A phenylalanine on a surface loop offers a broad aromatic face at this site on a CUB domain of human cubilin, with leucines, serines and a few acidic residues nearby. The structures and outcomes that follow all come from computer prediction and assessment of the interface, with nothing measured.

The target sequence is: CGESLSGINGSFSYRSPDVGYVHDVNCFWVIKTEMGKVLRITFTFFRLESMDNCPHEFLQVYDGDSSSAFQLGRFCGSSLPHELLSSDNALYFHLYSEHLRNGRGFTVRWETQ

The starting design, a 77-residue minibinder, is: DESLKKKMDRYFEQLLRMAKGDPEAYSKIQRAYKRMRENMSDEEKAEWLIEFAEEFKDNPEIYEFLRNMALYLLRRR

The predicted pose of the binder on its target:
Amino acid sequence: CGESLSGINGSFSYRSPDVGYVHDVNCFWVIKTEMGKVLRITFTFFRLESMDNCPHEFLQVYDGDSSSAFQLGRFCGSSLPHELLSSDNALYFHLYSEHLRNGRGFTVRWETQ
Amino acid sequence: DESLKKKMDRYFEQLLRMAKGDPEAYSKIQRAYKRMRENMSDEEKAEWLIEFAEEFKDNPEIYEFLRNMALYLLRRR
Repeated sequence: CGESLSGINGSFSYRSPDVGYVHDVNCFWVIKTEMGKVLRITFTFFRLESMDNCPHEFLQVYDGDSSSAFQLGRFCGSSLPHELLSSDNALYFHLYSEHLRNGRGFTVRWETQ
Repeated sequence: DESLKKKMDRYFEQLLRMAKGDPEAYSKIQRAYKRMRENMSDEEKAEWLIEFAEEFKDNPEIYEFLRNMALYLLRRR
């Protein structure tokens, strides 16, 4: 699960299955834009398990093209994460869940600056 | 390193965005940004950031972001 995405503007989504749950989810996305430009992302939908420090289910966003890059944030719960900016032309996303229930997911919209 | 300086500037800009609705936090971050552009070593910056993060224990997002910045500086050694 997950994919490599590119372009000046775009959107991607993840949605859990309609029924039941899935164990040990690890999904990865990377967004790349033009060299020398930066990405600005916003969330239009976000629902993950709400728990302090997001220990069991989270979306982590990194400022680069891998999990070795600077971690911009770890997000869970049902409030939309704040707008994020990259320092260069890539962002990396890691969805982790020990038990991903139905009705979970997020939608990311990106644009180039 | 010019790349590191550029990244730190971007991360402070992100912190300011996160603090938009809190004038006290915003002002503190602006002062920190100005201080971090002065002559400090990466180790001094990281230590300062760890101490500074404790001022934001009631804002977990800013708290964690500041600690991530300190760790990032130390990992580049």

The binder's first helix lies along the target's loop from His82 to Ser87 and also reaches Asp63, while its fourth helix covers that phenylalanine, the target's Phe70. Every change is made in the binder, and each mutant is built on and compared with the best design so far.

Consider arginine 10 to leucine with glutamine 14 to glutamate. The arginine rests on the target's Val38 and Ser87, and the glutamine hydrogen-bonds to its His82 and the backbone of Glu83 and Leu85. Does the pair raise, lower, or preserve predicted binding? It roughly preserves it, and the starting design stays. The leucine settles along the target's Leu85 to Ser87, perhaps offsetting the backbone bonds that the glutamate gives up.

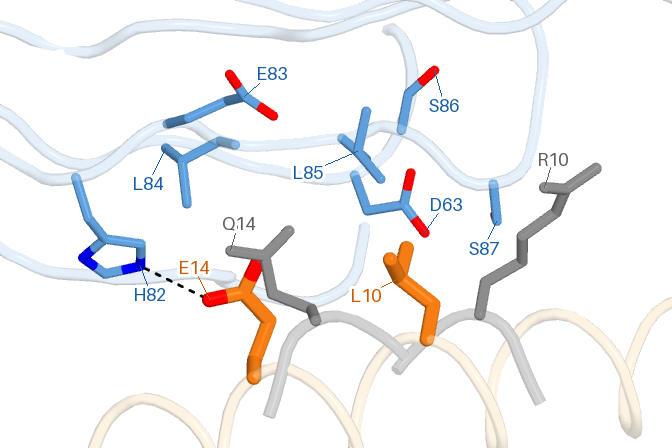
Arginine 10 to leucine and glutamine 14 to glutamate beside the target's His82 to Ser87, with old side chains gray, new ones orange and target residues blue. These views use one predicted model apiece and draw its polar contacts as dashes; the discussion ignores those that don't recur across predictions.

Judge tyrosine 11 to arginine with glutamate 61 to lysine. The tyrosine hydrogen-bonds to the target's Asp63 and leans on its Phe70, while the glutamate only grazes its His82. Does predicted binding drop? Yes, it drops, and the binder cannot be placed reliably. Arginine could pair with an aspartate, but may be a poor substitute for a ring against Phe70.

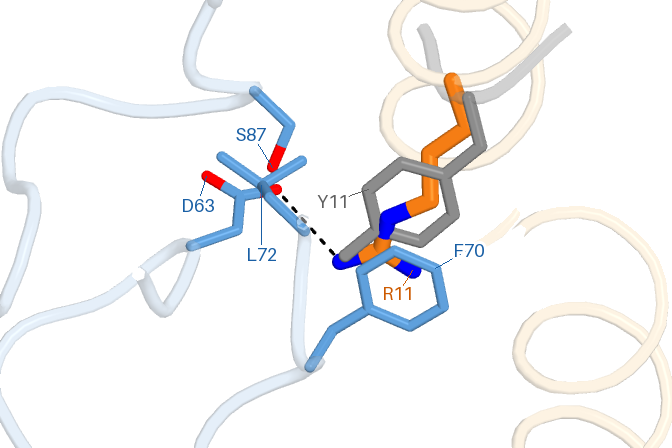
Tyrosine 11 to arginine near the target's Asp63, Phe70 and Leu72.

With arginine 10 to glutamate and glutamine 14 to histidine, both facing the target's loop between His82 and Ser87, is modelled binding tightened or loosened? Loosened, by the look of it, with no dependable arrangement to inspect. A new negative charge may suit this acidic neighborhood poorly, or the stiffer histidine may miss the backbone.

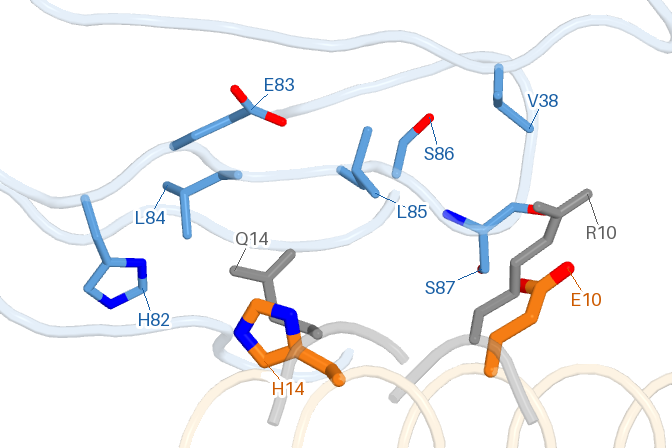
Arginine 10 to glutamate and glutamine 14 to histidine near the target's Val38 and His82 to Ser87.

Consider lysine 7 to arginine with glutamate 61 to glutamine. The lysine hydrogen-bonds to the target's Ser87, and the glutamate skims its His82. Is predicted binding raised, lowered, or preserved? It is about preserved, so neither change is kept. The arginine forms a salt bridge with the target's Asp63 and the glutamine meets its Phe75, yet these contacts bring no clear gain.

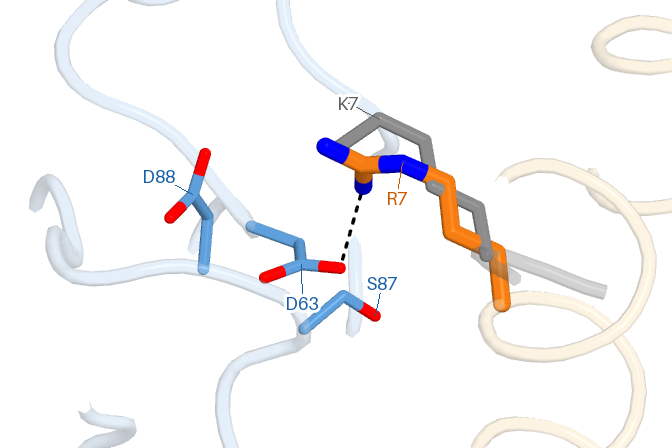
Lysine 7 to arginine near the target's Asp63, Ser87 and Asp88.

Judge lysine 7 to arginine again, now with methionine 69 to phenylalanine. The lysine meets the target's Ser87, and the methionine lies against its Phe70. Does computed binding drop? Yes, and the binder's position becomes uncertain. Since the arginine was tolerated before, suspicion falls on a rigid ring replacing the pliable methionine.

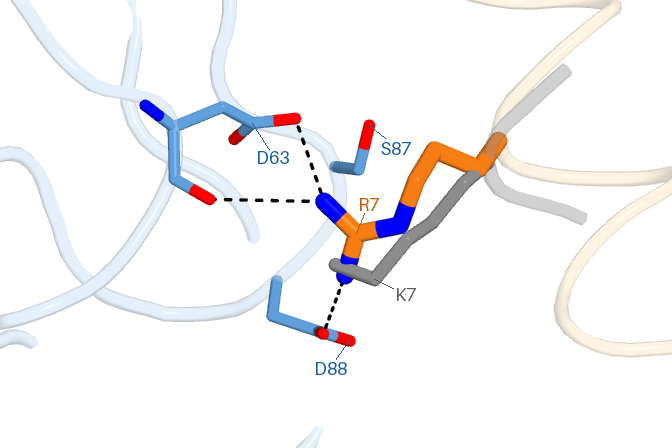
Lysine 7 to arginine beside the target's Asp63, Ser87 and Asp88.

With lysine 6 to arginine, where the lysine brushes the target's Ser87, and glutamine 14 to asparagine, where the glutamine bonds to its His82 and loop backbone, is predicted binding tightened or loosened? Greatly tightened, and this mutant becomes the best design so far. The asparagine lies against the target's Leu85 and hydrogen-bonds to its backbone, the arginine just reaches its Asp88, and the binder's Tyr11 now also meets the target's Leu72. A shorter amide may let the helix seat better, though either change could be responsible.

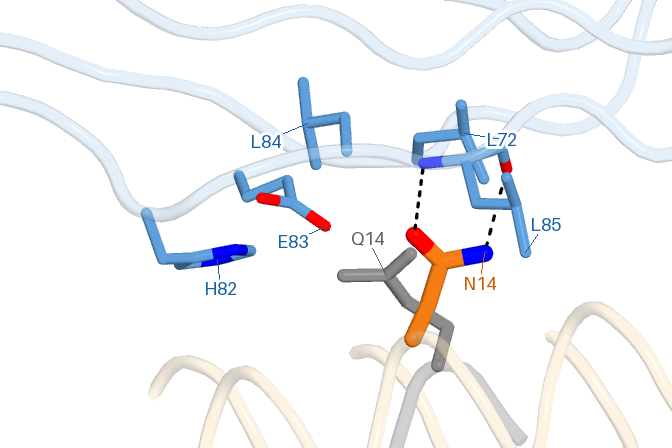
Glutamine 14 to asparagine beside the target's Leu72 and His82 to Leu85.

Consider tyrosine 11 to alanine with arginine 75 to lysine. The tyrosine spans the target's Asp63, Phe70 and Leu72, whereas the arginine has no lasting contact. Do they raise, lower, or preserve expected binding? They lower it sharply, leaving no trustworthy complex. The likely cause is alanine, which supplies neither the ring nor the hydroxyl.

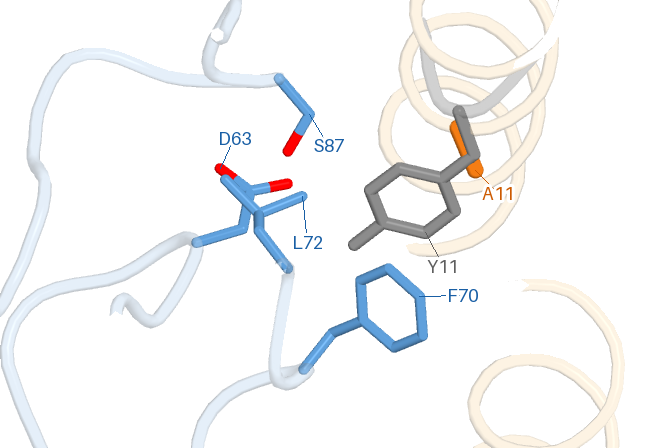
Tyrosine 11 to alanine near the target's Asp63, Phe70 and Leu72.

Judge arginine 10 to threonine with phenylalanine 65 to glutamate. The arginine lies on the target's Ser87, and the phenylalanine covers its Phe70 and Leu72. Does predicted binding drop? Yes, steeply, and no convincing placement emerges. Burying a carboxylate against a hydrophobic patch is probably costly, and the short threonine may add to the loss.

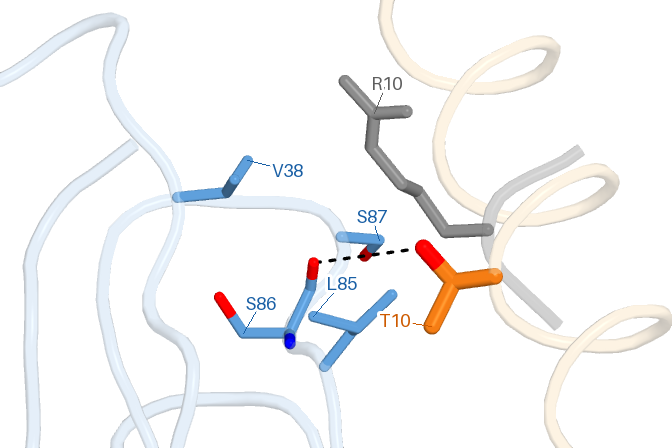
Arginine 10 to threonine near the target's Val38 and Leu85 to Ser87.

With arginine 17 to leucine, replacing a salt bridge partner of the target's Glu83, and phenylalanine 65 to tyrosine, over its Phe70 and Leu72, is modelled binding tightened or loosened? Much loosened, and the model cannot settle the binder. There may be no room or partner for a hydroxyl on that patch, but the leucine's share is unknown.

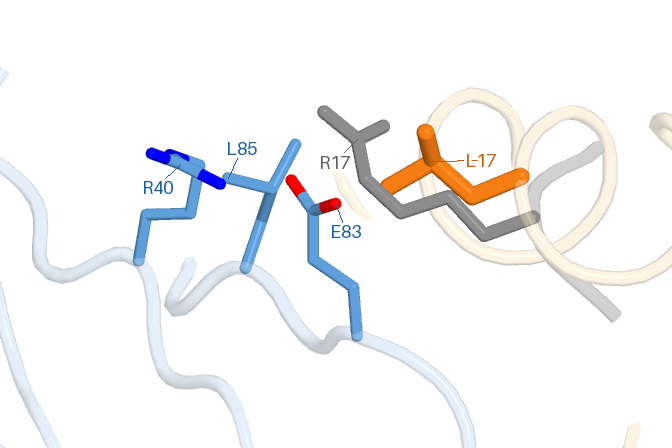
Arginine 17 to leucine near the target's Arg40, Glu83 and Leu85.

Consider arginine 6 to lysine with arginine 17 to lysine. The first skims the target's Ser87 and Asp88, and the second pairs with its Glu83 and rests on Leu85. Is computed binding raised, lowered, or preserved? It is lowered. The binder's Lys17 keeps both salt bridge and packing, while its Lys6 no longer reaches the target's Asp88, a small difference that hardly explains the result.

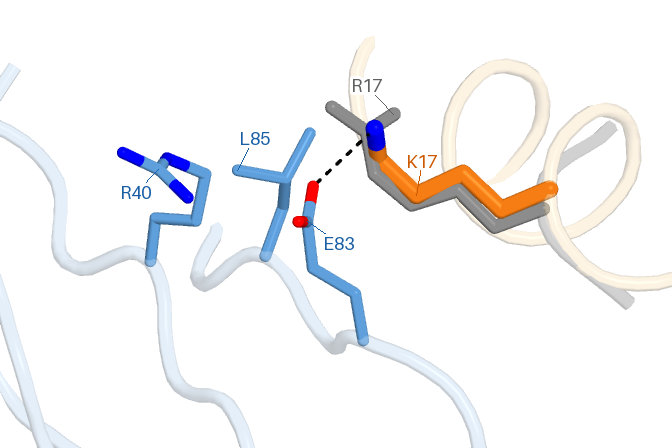
Arginine 17 to lysine near the target's Arg40, Glu83 and Leu85.

Judge arginine 6 to alanine with arginine 17 to glutamine, at those same spots by the target's Asp88 and Glu83. Does predicted binding drop? Yes, it drops. The alanine makes no stable contact, the glutamine only grazes the target's His82 and Glu83, and the binder's Lys7 loses the salt bridge it has been making with the target's Asp63. Thinner contact along the helix is a plausible cause.

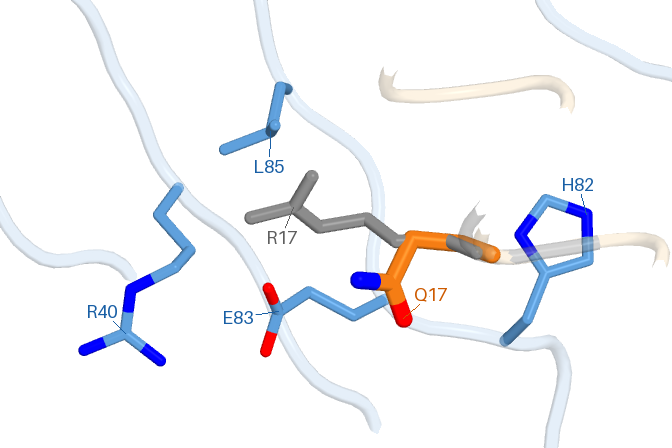
Arginine 17 to glutamine near the target's His82, Glu83 and Leu85.

With arginine 6 to lysine, at the fringe by the target's Asp88, and lysine 7 to arginine, where the lysine links its Asp63 and Ser87, is expected binding tightened or loosened? Loosened, it appears. The binder's Arg7 keeps the same contacts, but its Lys6 falls away from the target. Each mutant that removes the binder's Arg6 has fared worse, hinting that it matters despite its light touch, though it is never changed alone.

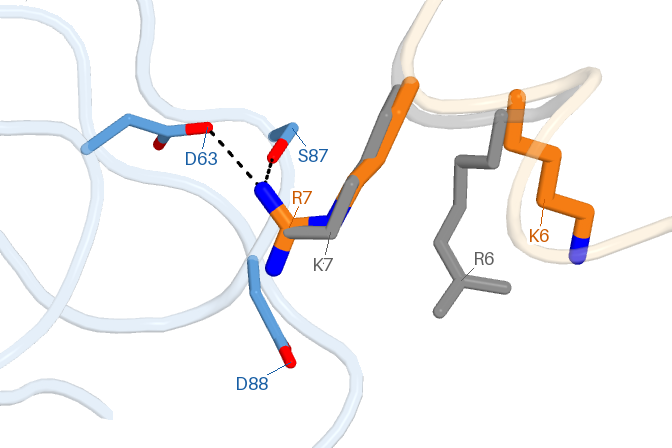
Lysine 7 to arginine and arginine 6 to lysine near the target's Asp63, Ser87 and Asp88.

Consider alanine 32 to glycine in the second helix with lysine 45 to methionine in the third, neither in steady contact with the target. Do they raise, lower, or preserve predicted binding? They raise it greatly, and both are carried forward. The new residues also stay clear of the target, so contacts offer no explanation. An effect on the packing of the binder's own helices is possible.

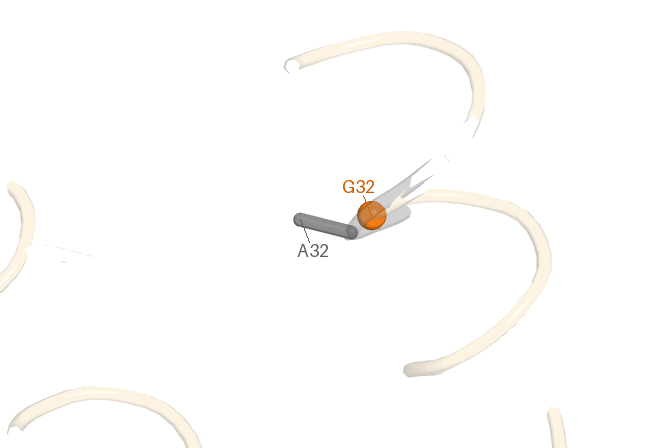
Alanine 32 to glycine, with no target residue near enough to draw.

Judge tyrosine 11 to leucine with glutamate 13 to tyrosine. The original tyrosine bridges the target's Asp63, Phe70 and Leu72, and the glutamate rests on its Leu85. Does modelled binding drop? Yes, by a wide margin. The leucine holds only the target's Phe70, and the new tyrosine hydrogen-bonds to its Glu83 without making up the loss. Hydrophobic bulk alone seems insufficient at binder position 11.

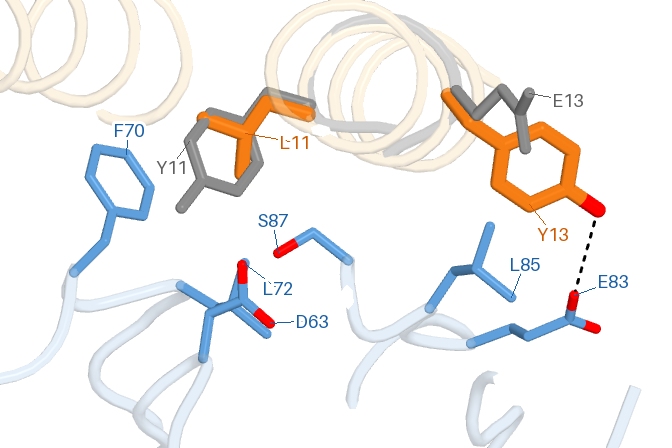
Tyrosine 11 to leucine and glutamate 13 to tyrosine near the target's Asp63, Phe70, Leu72, Glu83 and Leu85.

With arginine 17 to isoleucine, where the arginine pairs with the target's Glu83, and tyrosine 72 to phenylalanine, where the ring lies on its Phe70, is predicted binding tightened or loosened? Tightened, and this is now the best design so far. The isoleucine nestles against the target's His82, Glu83 and Leu85, and the phenylalanine stays on Phe70. The binder's Arg10 gains hydrogen bonds to the target's Gln113 and Ser86 backbone. Close packing may outweigh the lost salt bridge, although the credit cannot be divided.

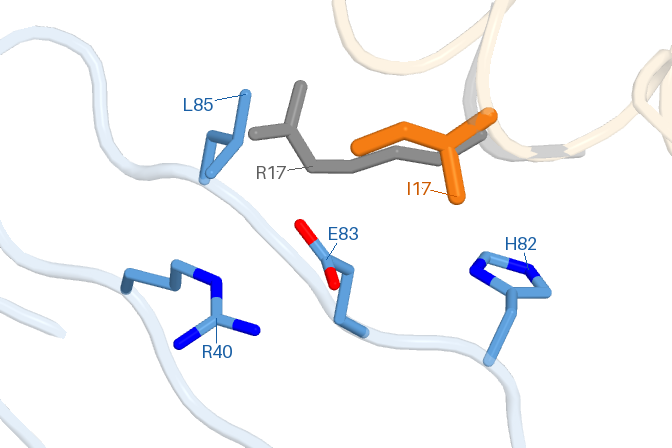
Arginine 17 to isoleucine beside the target's His82, Glu83 and Leu85.

Consider arginine 10 to leucine with asparagine 14 to valine. The arginine bonds to the target's Gln113 and Ser86 backbone, and the asparagine to its Leu85 backbone. Is computed binding raised, lowered, or preserved? It is lowered a great deal. The leucine still meets the target's Ser86 and Ser87, but the valine scarcely reaches the loop. Neither side chain can hydrogen-bond, which probably leaves the loop's backbone short of partners.

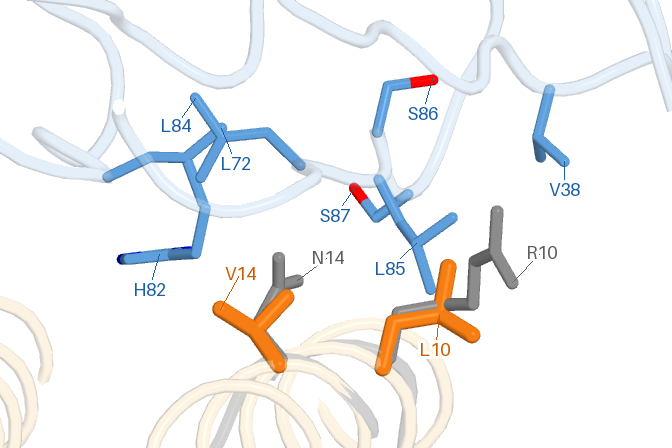
Arginine 10 to leucine and asparagine 14 to valine near the target's Val38, His82 and Leu84 to Ser87.

Judge methionine 69 to tyrosine with phenylalanine 72 to lysine, both replacing residues that press on the target's Phe70. Does predicted binding drop? Yes, heavily. Both still touch that ring, and the lysine bonds to the target's Ser68 backbone, but the binder's Arg10 loses its hydrogen bonds. A bulkier, more polar cover on the ring may shift the whole binder.

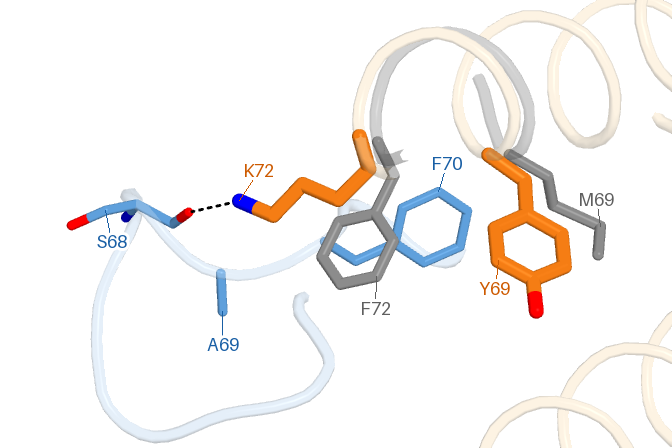
Phenylalanine 72 to lysine and methionine 69 to tyrosine beside the target's Ser68, Ala69 and Phe70.

With isoleucine 17 to valine and glutamate 61 to tyrosine, where the isoleucine fits against the target's His82, Glu83 and Leu85 and the glutamate now hydrogen-bonds to His82, is modelled binding tightened or loosened? Loosened, by the look of it. The valine makes only glancing contact, and the tyrosine lies on the target's Phe75 and His82 without the hydrogen bond. Either loss could account for the decline.

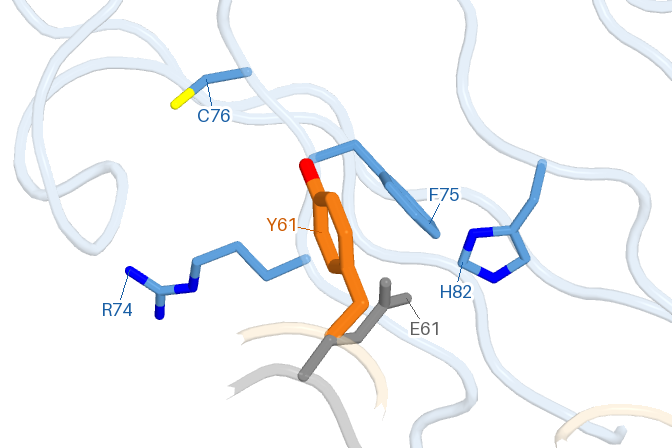
Glutamate 61 to tyrosine near the target's Phe75 and His82.

The best design overall carries lysine 6 to arginine, glutamine 14 to asparagine, arginine 17 to isoleucine, alanine 32 to glycine, lysine 45 to methionine and tyrosine 72 to phenylalanine. It is predicted to bind far better than the start, with a confidently modelled interface.

Its sequence is: DESLKRKMDRYFENLLIMAKGDPEAYSKIQRGYKRMRENMSDEEMAEWLIEFAEEFKDNPEIYEFLRNMALFLLRRR

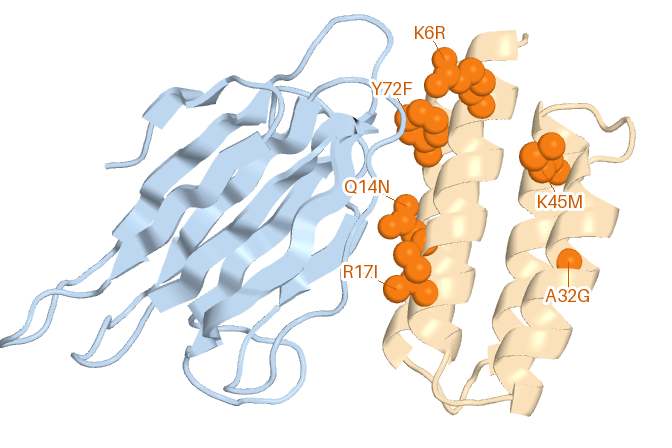
The whole final complex, with the target pale blue, the binder pale orange and side chains that differ from the start as orange spheres.

The predictions favor a nonpolar cover for the target's Phe70 and Leu72, supplied by the binder's Phe65, Met69 and Phe72, with its Tyr11 joining that patch to the target's Asp63. Along the target's loop from His82 to Ser87, they favor hydrogen-bonding side chains in the binder's Arg10 and Asn14, and a snug hydrophobic one in its Ile17. The binder's Lys7 pairs with the target's Asp63, its Glu61 bonds to the target's His82, and its Arg6 seems worth keeping at the edge. Its Gly32 and Met45 help as a pair from outside the interface.

Because the changes come in pairs, the cautions are inferences. The predictions argue against replacing the binder's Tyr11, putting charge or a hydroxyl at its position 65, putting a ring at 69 or a lysine at 72, and making both 10 and 14 nonpolar.